Client: The target is 50S ribosomal protein L7ae from Bacillaceae: MTQKQLNLLGLMQRAGRLTTGEELVVKSVQSGKAAAVVLAEDAGDAVKKKVTDKCRYYNVPVVQAGSREDLGAAVGKEMRVTLAILDEGFAKAFLKLSEGQESS

The starting nanobody, numbered sequentially, is: QVQLQESGGGSVQAGGSLRLSCVASGSTFTDLNFDWYRQAPGKQRELVAGIVDDEYTAYGDFVKGRFTISRDNAKNTVYLQMDSLKPEDTAVYYCAAPDSRLKDNTPAYWGHGTQVTVSS

Structure prediction before any mutation:
Amino acid sequence: MTQKQLNLLGLMQRAGRLTTGEELVVKSVQSGKAAAVVLAEDAGDAVKKKVTDKCRYYNVPVVQAGSREDLGAAVGKEMRVTLAILDEGFAKAFLKLSEGQESS
Amino acid sequence: QVQLQESGGGSVQAGGSLRLSCVASGSTFTDLNFDWYRQAPGKQRELVAGIVDDEYTAYGDFVKGRFTISRDNAKNTVYLQMDSLKPEDTAVYYCAAPDSRLKDNTPAYWGHGTQVTVSS
């Protein structure tokens, strides 16, 4: 995860535009509040499958980015396996930054 | 050490405008991101606006398009343009700076605050 991505997540957190925790993220997807979901690259396969399947069903973008430590740091916690972005503008900006990393 | 100094506060009537300034010193200005917070008596401090680089901004829900954060890297200054002010905007406004080089993006540096009072 780039420093720009971390800084953007930090801004989202300070502005109240993130939620974290597997259960809360899934609920935000099911309720239509989640505009995108971020999964840690080192999250377990079961959690990745569960979250990805929910996002696919509800047509919510999901991206793998960073480690559990990176996601935890962004929200002021130790480790987090997943975050939901609750704002469409921020979700679009974060997904754009993630696409740039895969273009080579 | 980074030092942040706010200015531009004061008293205005509802519907009026103010422009707050925050001058930063003691570090390379472009290594910092900036927030404005406010705190009214008896309330918790809340985010008013934040800016990452020159590109990404966020506003508290209560702003509703009335305020604009900006930065001028040549002057080492961050601004908060506040328009259509309401009595509920009365608070002490603080400049704060997250360090853009750290994973922990909570604000590391805080100004002393400037009072904004909006009378009806």

Consultant: All structures and binding effects here are computed, and however plausible they seem, none is measured.

Client: What does Tyr56→His do in the binder's CDR2?

Consultant: It is predicted to be tolerated, with no real gain, so the starting design remains the parent. Tyrosine lies against the target's Lys4, Leu8 and Ala93, whereas histidine keeps only Leu8. The binder's Glu55 loses its salt bridge to Lys4, but its Asp53 gains a hydrogen bond to the target's Asn7, which may compensate.

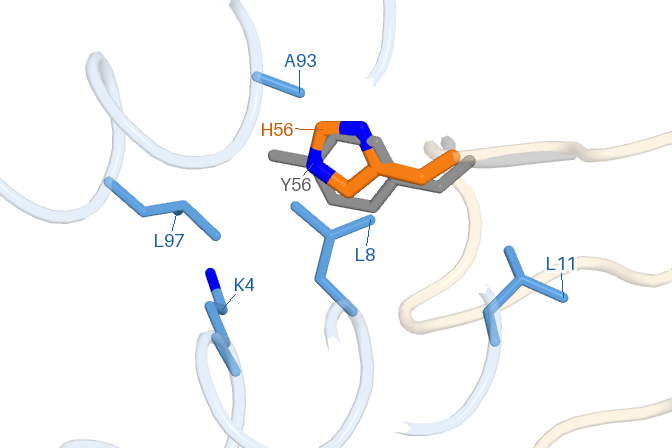
Tyr56→His near Lys4, Leu8 and Ala93, with the old side chain gray, the new one orange and target residues blue. These views use one predicted model apiece and draw its polar contacts as dashes; the text counts only contacts that most of the models share.

Client: And Leu102→Lys + Lys103→Ile, in CDR3?

Consultant: The pair scores below the parent. Position 102 loses its backbone hydrogen bond to the target's Gln3. Lys103 rests on the target's Leu6 and forms a salt bridge with Asp70, while isoleucine meets only Ala73. Hydrogen bonds to Asn7 also go, and this trial cannot apportion the blame.

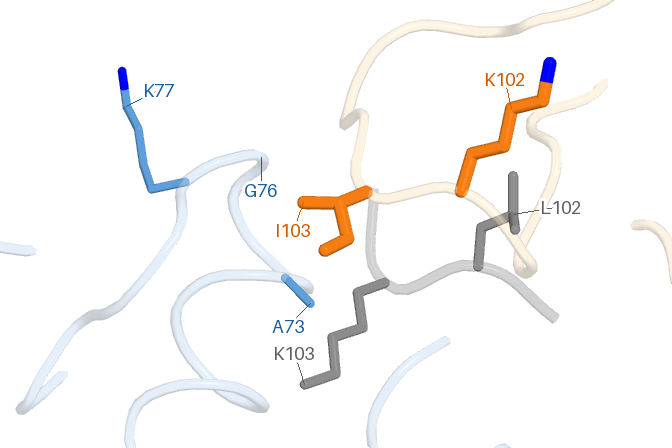
Leu102→Lys + Lys103→Ile near the target's Ala73, Gly76 and Lys77, with the old binder overlaid on the new pose.

Client: What about Lys103→Asp alone?

Consultant: That is less likely to bind, by the model. Aspartate gives up Leu6 and Asp70 and just grazes Ala73, and the binder's Ser100 loses its backbone hydrogen bonds to Gln3 and Asn7. A short acid presumably suits neither the hydrophobic leucine nor the like-charged Asp70.

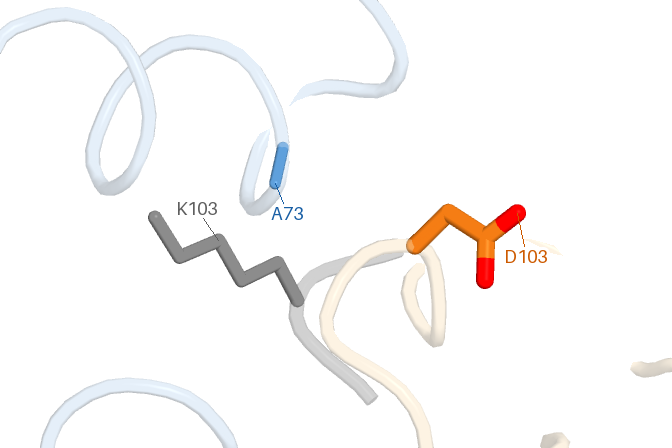
Lys103→Asp near the target's Ala73, with the old binder overlaid on the new pose.

Client: How does Tyr56→Asp fare?

Consultant: It ranks worse. Like histidine, aspartate retains only Leu8, and the bond from Asp53 to Asn7 appears again. The contacts hardly separate the two, but a ring probably covers this largely nonpolar patch of the target better than a carboxylate.

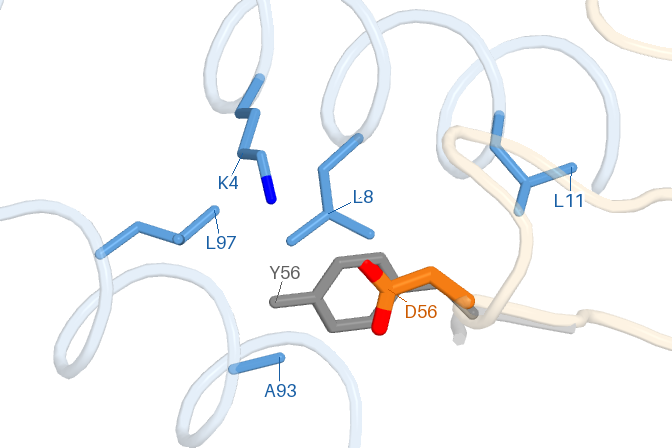
Tyr56→Asp beside the target's Lys4, Leu8 and Ala93.

Client: What happens with Asp53→Gly in CDR2?

Consultant: The substitution is predicted to be damaging. Aspartate only brushes the target's Lys4, and glycine makes no lasting contact. The binder's Tyr56 gains Leu97, but its Asp35 and Pro98 stop packing against Arg14, and Asn105 loses its hydrogen bond to Asn7. A more flexible loop may shift the whole fit.

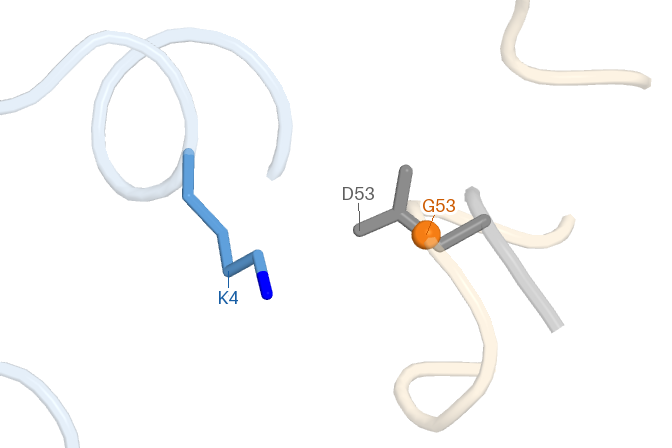
Asp53→Gly near the target's Lys4.

Client: And its neighbor, Val52→Ala?

Consultant: It scores far below the parent. Valine sits against Asn7 and Leu11 on a target helix, and with alanine the model cannot place the binder reliably. The branched side chain probably fills space that a methyl group leaves empty.

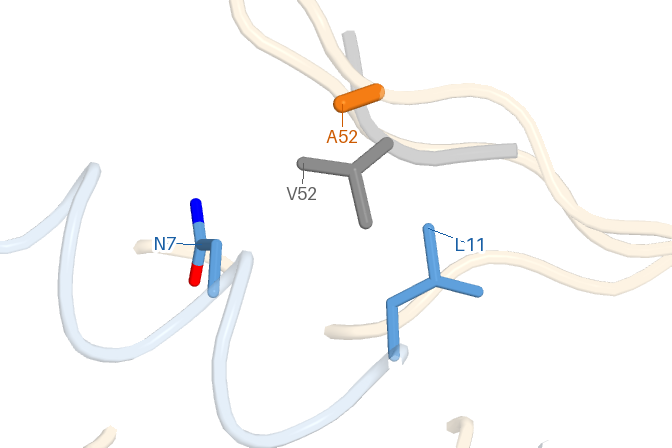
Val52→Ala beside the target's Asn7 and Leu11.

Client: What does Pro98→Ala do in CDR3?

Consultant: It ranks better and becomes the parent. Proline leans on the target's Arg14, whereas alanine has no consistent partner. The binder's Asp53 gains a salt bridge to Lys4, while Asn105 loses its hydrogen bond to Asn7. This exchange does not clearly explain the gain; releasing proline's backbone constraint may help.

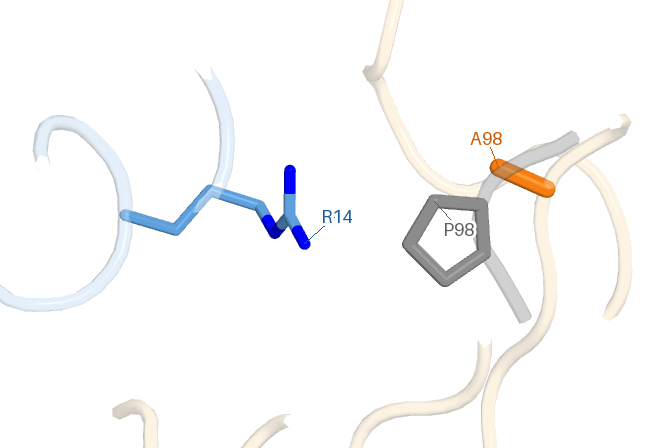
Pro98→Ala beside the target's Arg14.

Client: How about Val52→Pro + Asn105→Tyr?

Consultant: By the model, that is far less likely to bind, and no trustworthy pose emerges. In the parent, Val52 covers Asn7 and Leu11, while Asn105 lies over the target's Gly10 with a backbone hydrogen bond to Arg14. Proline could distort CDR2, or tyrosine could crowd the helix; either might suffice.

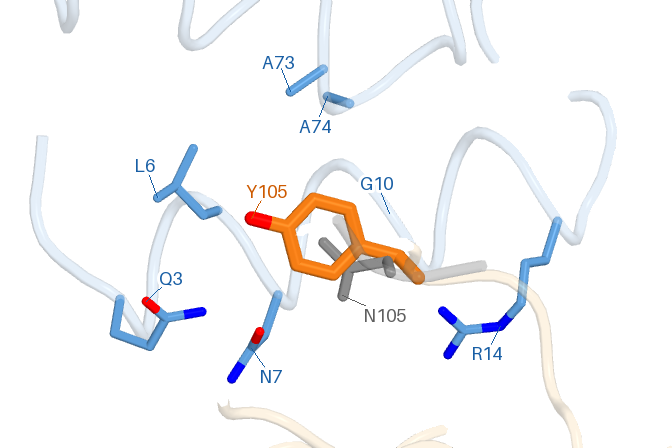
Asn105→Tyr, from the paired substitution, near the target's Asn7, Gly10 and Arg14.

Client: And Lys103→Val?

Consultant: It ranks worse than the parent. Valine merely skims Gln3, Leu6 and Ala73 and cannot pair with Asp70. The binder's Glu55 also loses Lys4, and Pro107 loses Arg14. Taken with isoleucine and aspartate, this suggests the position needs lysine's reach and positive charge.

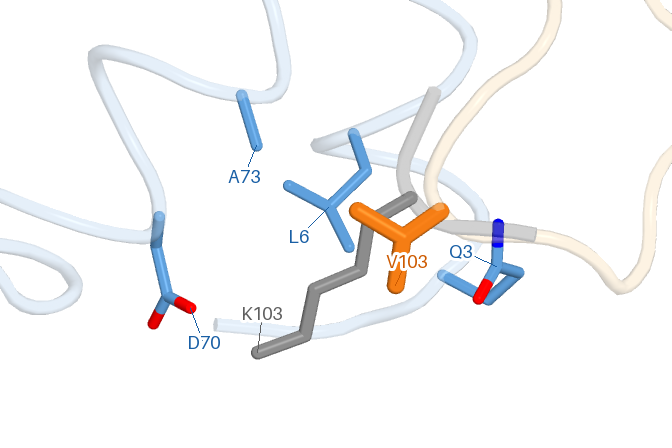
Lys103→Val near the target's Gln3, Leu6, Asp70 and Ala73.

Client: What comes of Glu55→Gly + Ala58→Phe in CDR2?

Consultant: Together they are predicted to be damaging. Phenylalanine keeps alanine's contacts with the target's Leu11 and Phe90 and adds Ala15 and Arg17. However, glycine forfeits the salt bridge to Lys4, and the binder's Asp53 and Tyr56 let go of that lysine too. Losing Lys4 may outweigh the added packing, or the ring may be too bulky.

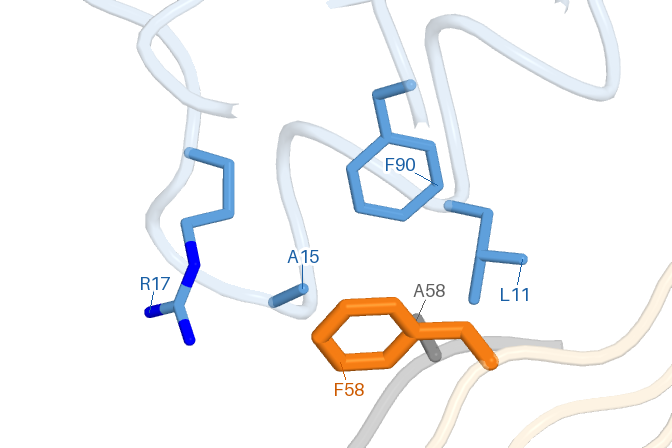
Ala58→Phe, from the paired substitution, among the target's Leu11, Ala15, Arg17 and Phe90.

Client: What about Ala98→Ile?

Consultant: It scores above the parent and takes its place. Isoleucine reaches Arg14, which alanine does not, and the hydrogen bond from Asn105 to Asn7 returns, although the Asp53 salt bridge goes. Isoleucine plausibly covers arginine's hydrocarbon stem without proline's backbone restriction.

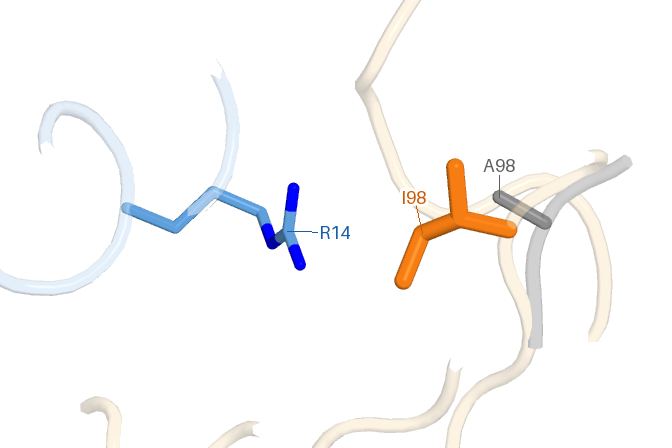
Ala98→Ile beside the target's Arg14.

Client: And Leu102→Gly?

Consultant: It scores level with the parent, which stays. The hydrogen bond to Gln3 uses the backbone, so glycine makes it too. The binder's Lys103 gains Ala73, while Asn105 loses its bond to Asn7 and Pro107 leaves Arg14. The leucine side chain appears dispensable.

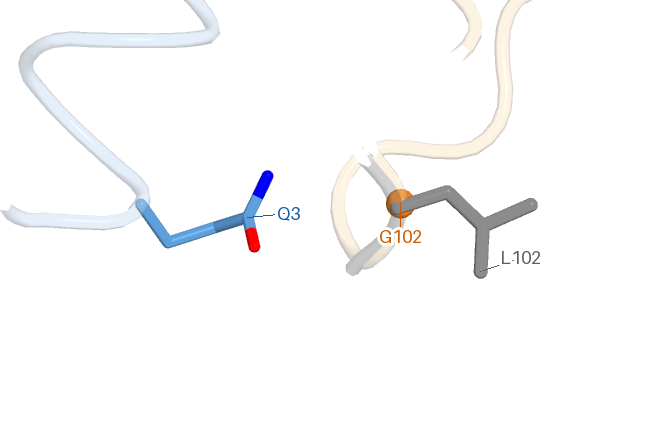
Leu102→Gly near the target's Gln3.

Client: How does Gly50→Leu do in CDR2?

Consultant: It ranks far worse. Glycine scarcely meets Leu11, while leucine presses against both Leu11 and Arg14, and the bond from Asn105 to Asn7 is lost. Despite the added contact, the likely problem is crowding where the target helix needs to come close.

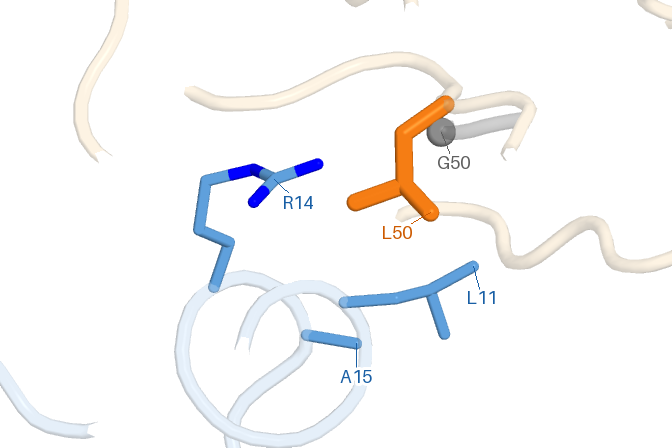
Gly50→Leu beside the target's Leu11, Arg14 and Ala15.

Client: And Asn33→Phe, in CDR1?

Consultant: That is predicted to be severely damaging. Asparagine only grazes Asn7, whereas phenylalanine lies against it. The binder's Val52 loses its contact with Asn7, Asn105 its hydrogen bond there, and Tyr56 its contact with Lys4, though Asp53 regains its salt bridge. The ring seems to displace better-suited partners around a polar residue.

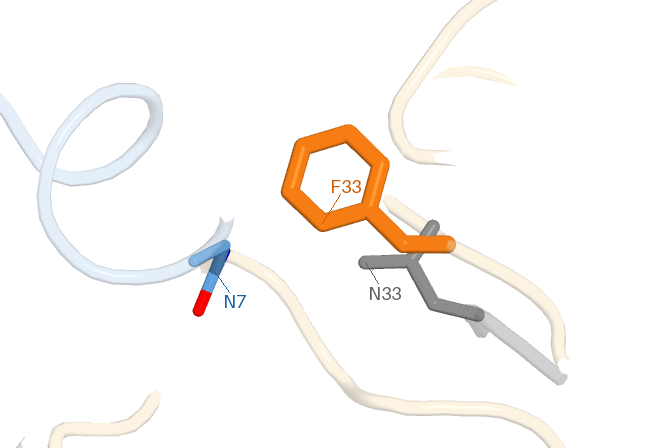
Asn33→Phe beside the target's Asn7.

Client: What does Ser100→Gly change in CDR3?

Consultant: It ranks about the same and is not adopted. Glycine preserves the backbone hydrogen bonds to Gln3 and Asn7, so serine's hydroxyl apparently contributes little.

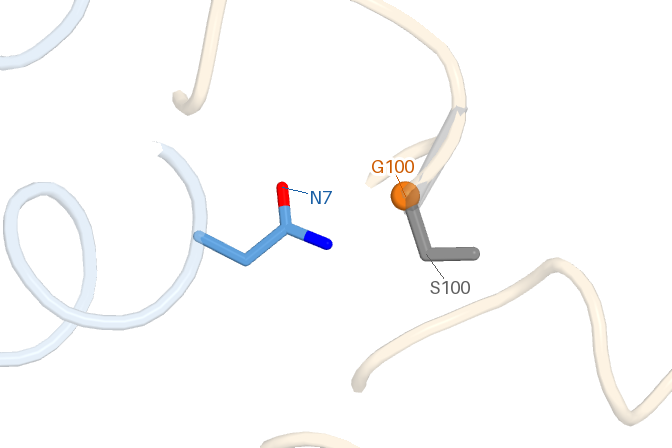
Ser100→Gly near the target's Asn7.

Client: And Asn33→Asp + Leu102→Arg?

Consultant: The pair is predicted to be tolerated, leaving the parent unchanged. Aspartate, about the size of asparagine, brushes Asn7 just as lightly, and arginine keeps the backbone bond to Gln3. The bond from Asn105 to Asn7 disappears without evident cost, so its loss alone is unlikely to explain other setbacks.

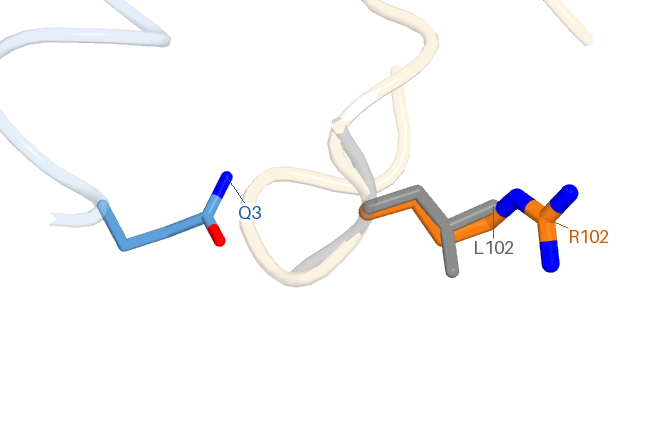
Leu102→Arg, from the paired substitution, near the target's Gln3.

Client: What does Val52→Ala do now that the parent carries Ile98?

Consultant: It scores below the parent, though less drastically than before. This time there is a pose, in which alanine loses Asn7 and only just reaches Leu11. Tyr56 also loses Lys4, and Asn105 its bond to Asn7. Valine's bulk again seems necessary.

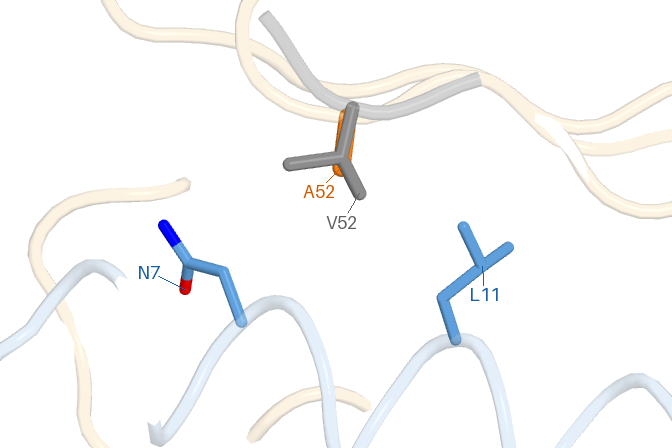
Val52→Ala in the Ile98 parent, beside the target's Asn7 and Leu11.

Client: How about Asp35→Gln in CDR1?

Consultant: The model makes it less likely to bind. Aspartate forms a salt bridge with Arg14, while neutral glutamine only skims Arg14 and Leu11. The binder's Ile98, Asn105 and Pro107 all lose their hold on Arg14, and gains including a hydrogen bond to it from Thr106 do not compensate. The charge probably positions the arginine for its other partners.

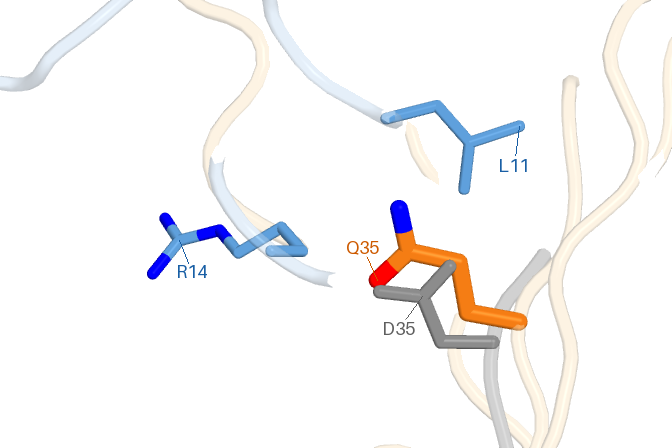
Asp35→Gln beside the target's Leu11 and Arg14.

Client: And Asp104→Ile + Asn105→Gln in CDR3?

Consultant: The combination is predicted to be advantageous and is carried forward. Asp104 has no stable partner, and isoleucine only brushes Ala73. Glutamine retains asparagine's contact with Gly10 and its hydrogen bonds to Asn7 and Arg14. It adds packing against the target's Leu6, Asn7 and Ala74, plus a hydrogen bond between its backbone and that of Ala73. Its extra length may help, but so may removing the neighboring charge, and neither substitution is tested alone.

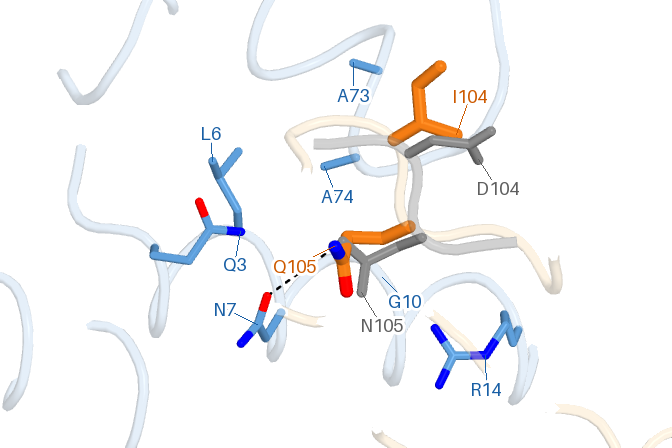
Asp104→Ile + Asn105→Gln near the target's Leu6, Asn7, Gly10, Arg14, Ala73 and Ala74.

Client: Which design is best overall?

Consultant: The one with Pro98→Ile + Asp104→Ile + Asn105→Gln, which ranks far better than the start and has a confidently predicted interface.

Its sequence is: QVQLQESGGGSVQAGGSLRLSCVASGSTFTDLNFDWYRQAPGKQRELVAGIVDDEYTAYGDFVKGRFTISRDNAKNTVYLQMDSLKPEDTAVYYCAAIDSRLKIQTPAYWGHGTQVTVSS

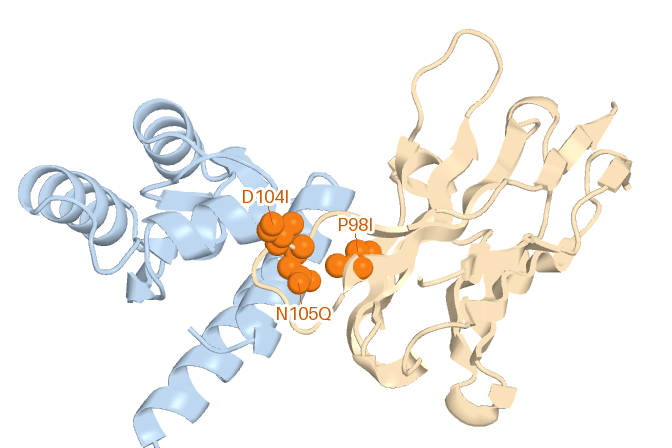
The final complex, with the target pale blue, the binder pale orange and side chains that differ from the start as orange spheres.

Client: So what does this target want from a binder?

Consultant: The predictions favor a close fit along the target helix from Gln3 to Ala15. On the binder, that means branched Val52 against Asn7 and Leu11, a ring at 56 over Leu8, and acidic Asp35 with hydrophobic Ile98 around Arg14. Long, positive Lys103 serves Leu6 and Asp70, and Gln105, paired with Ile104, extends the contact to Ala73 and Ala74.

The binder's Glu55 and Asp61 pair with the target's Lys4 and Arg17 throughout the adopted designs, though neither is tested alone. Binder positions 100 and 102 bond through the backbone and accept even glycine. The predictions argue against bulk at 33 or 50, shrinking 52, glycine at 53, aspartate at 56, and removing the native charge at 35 or 103.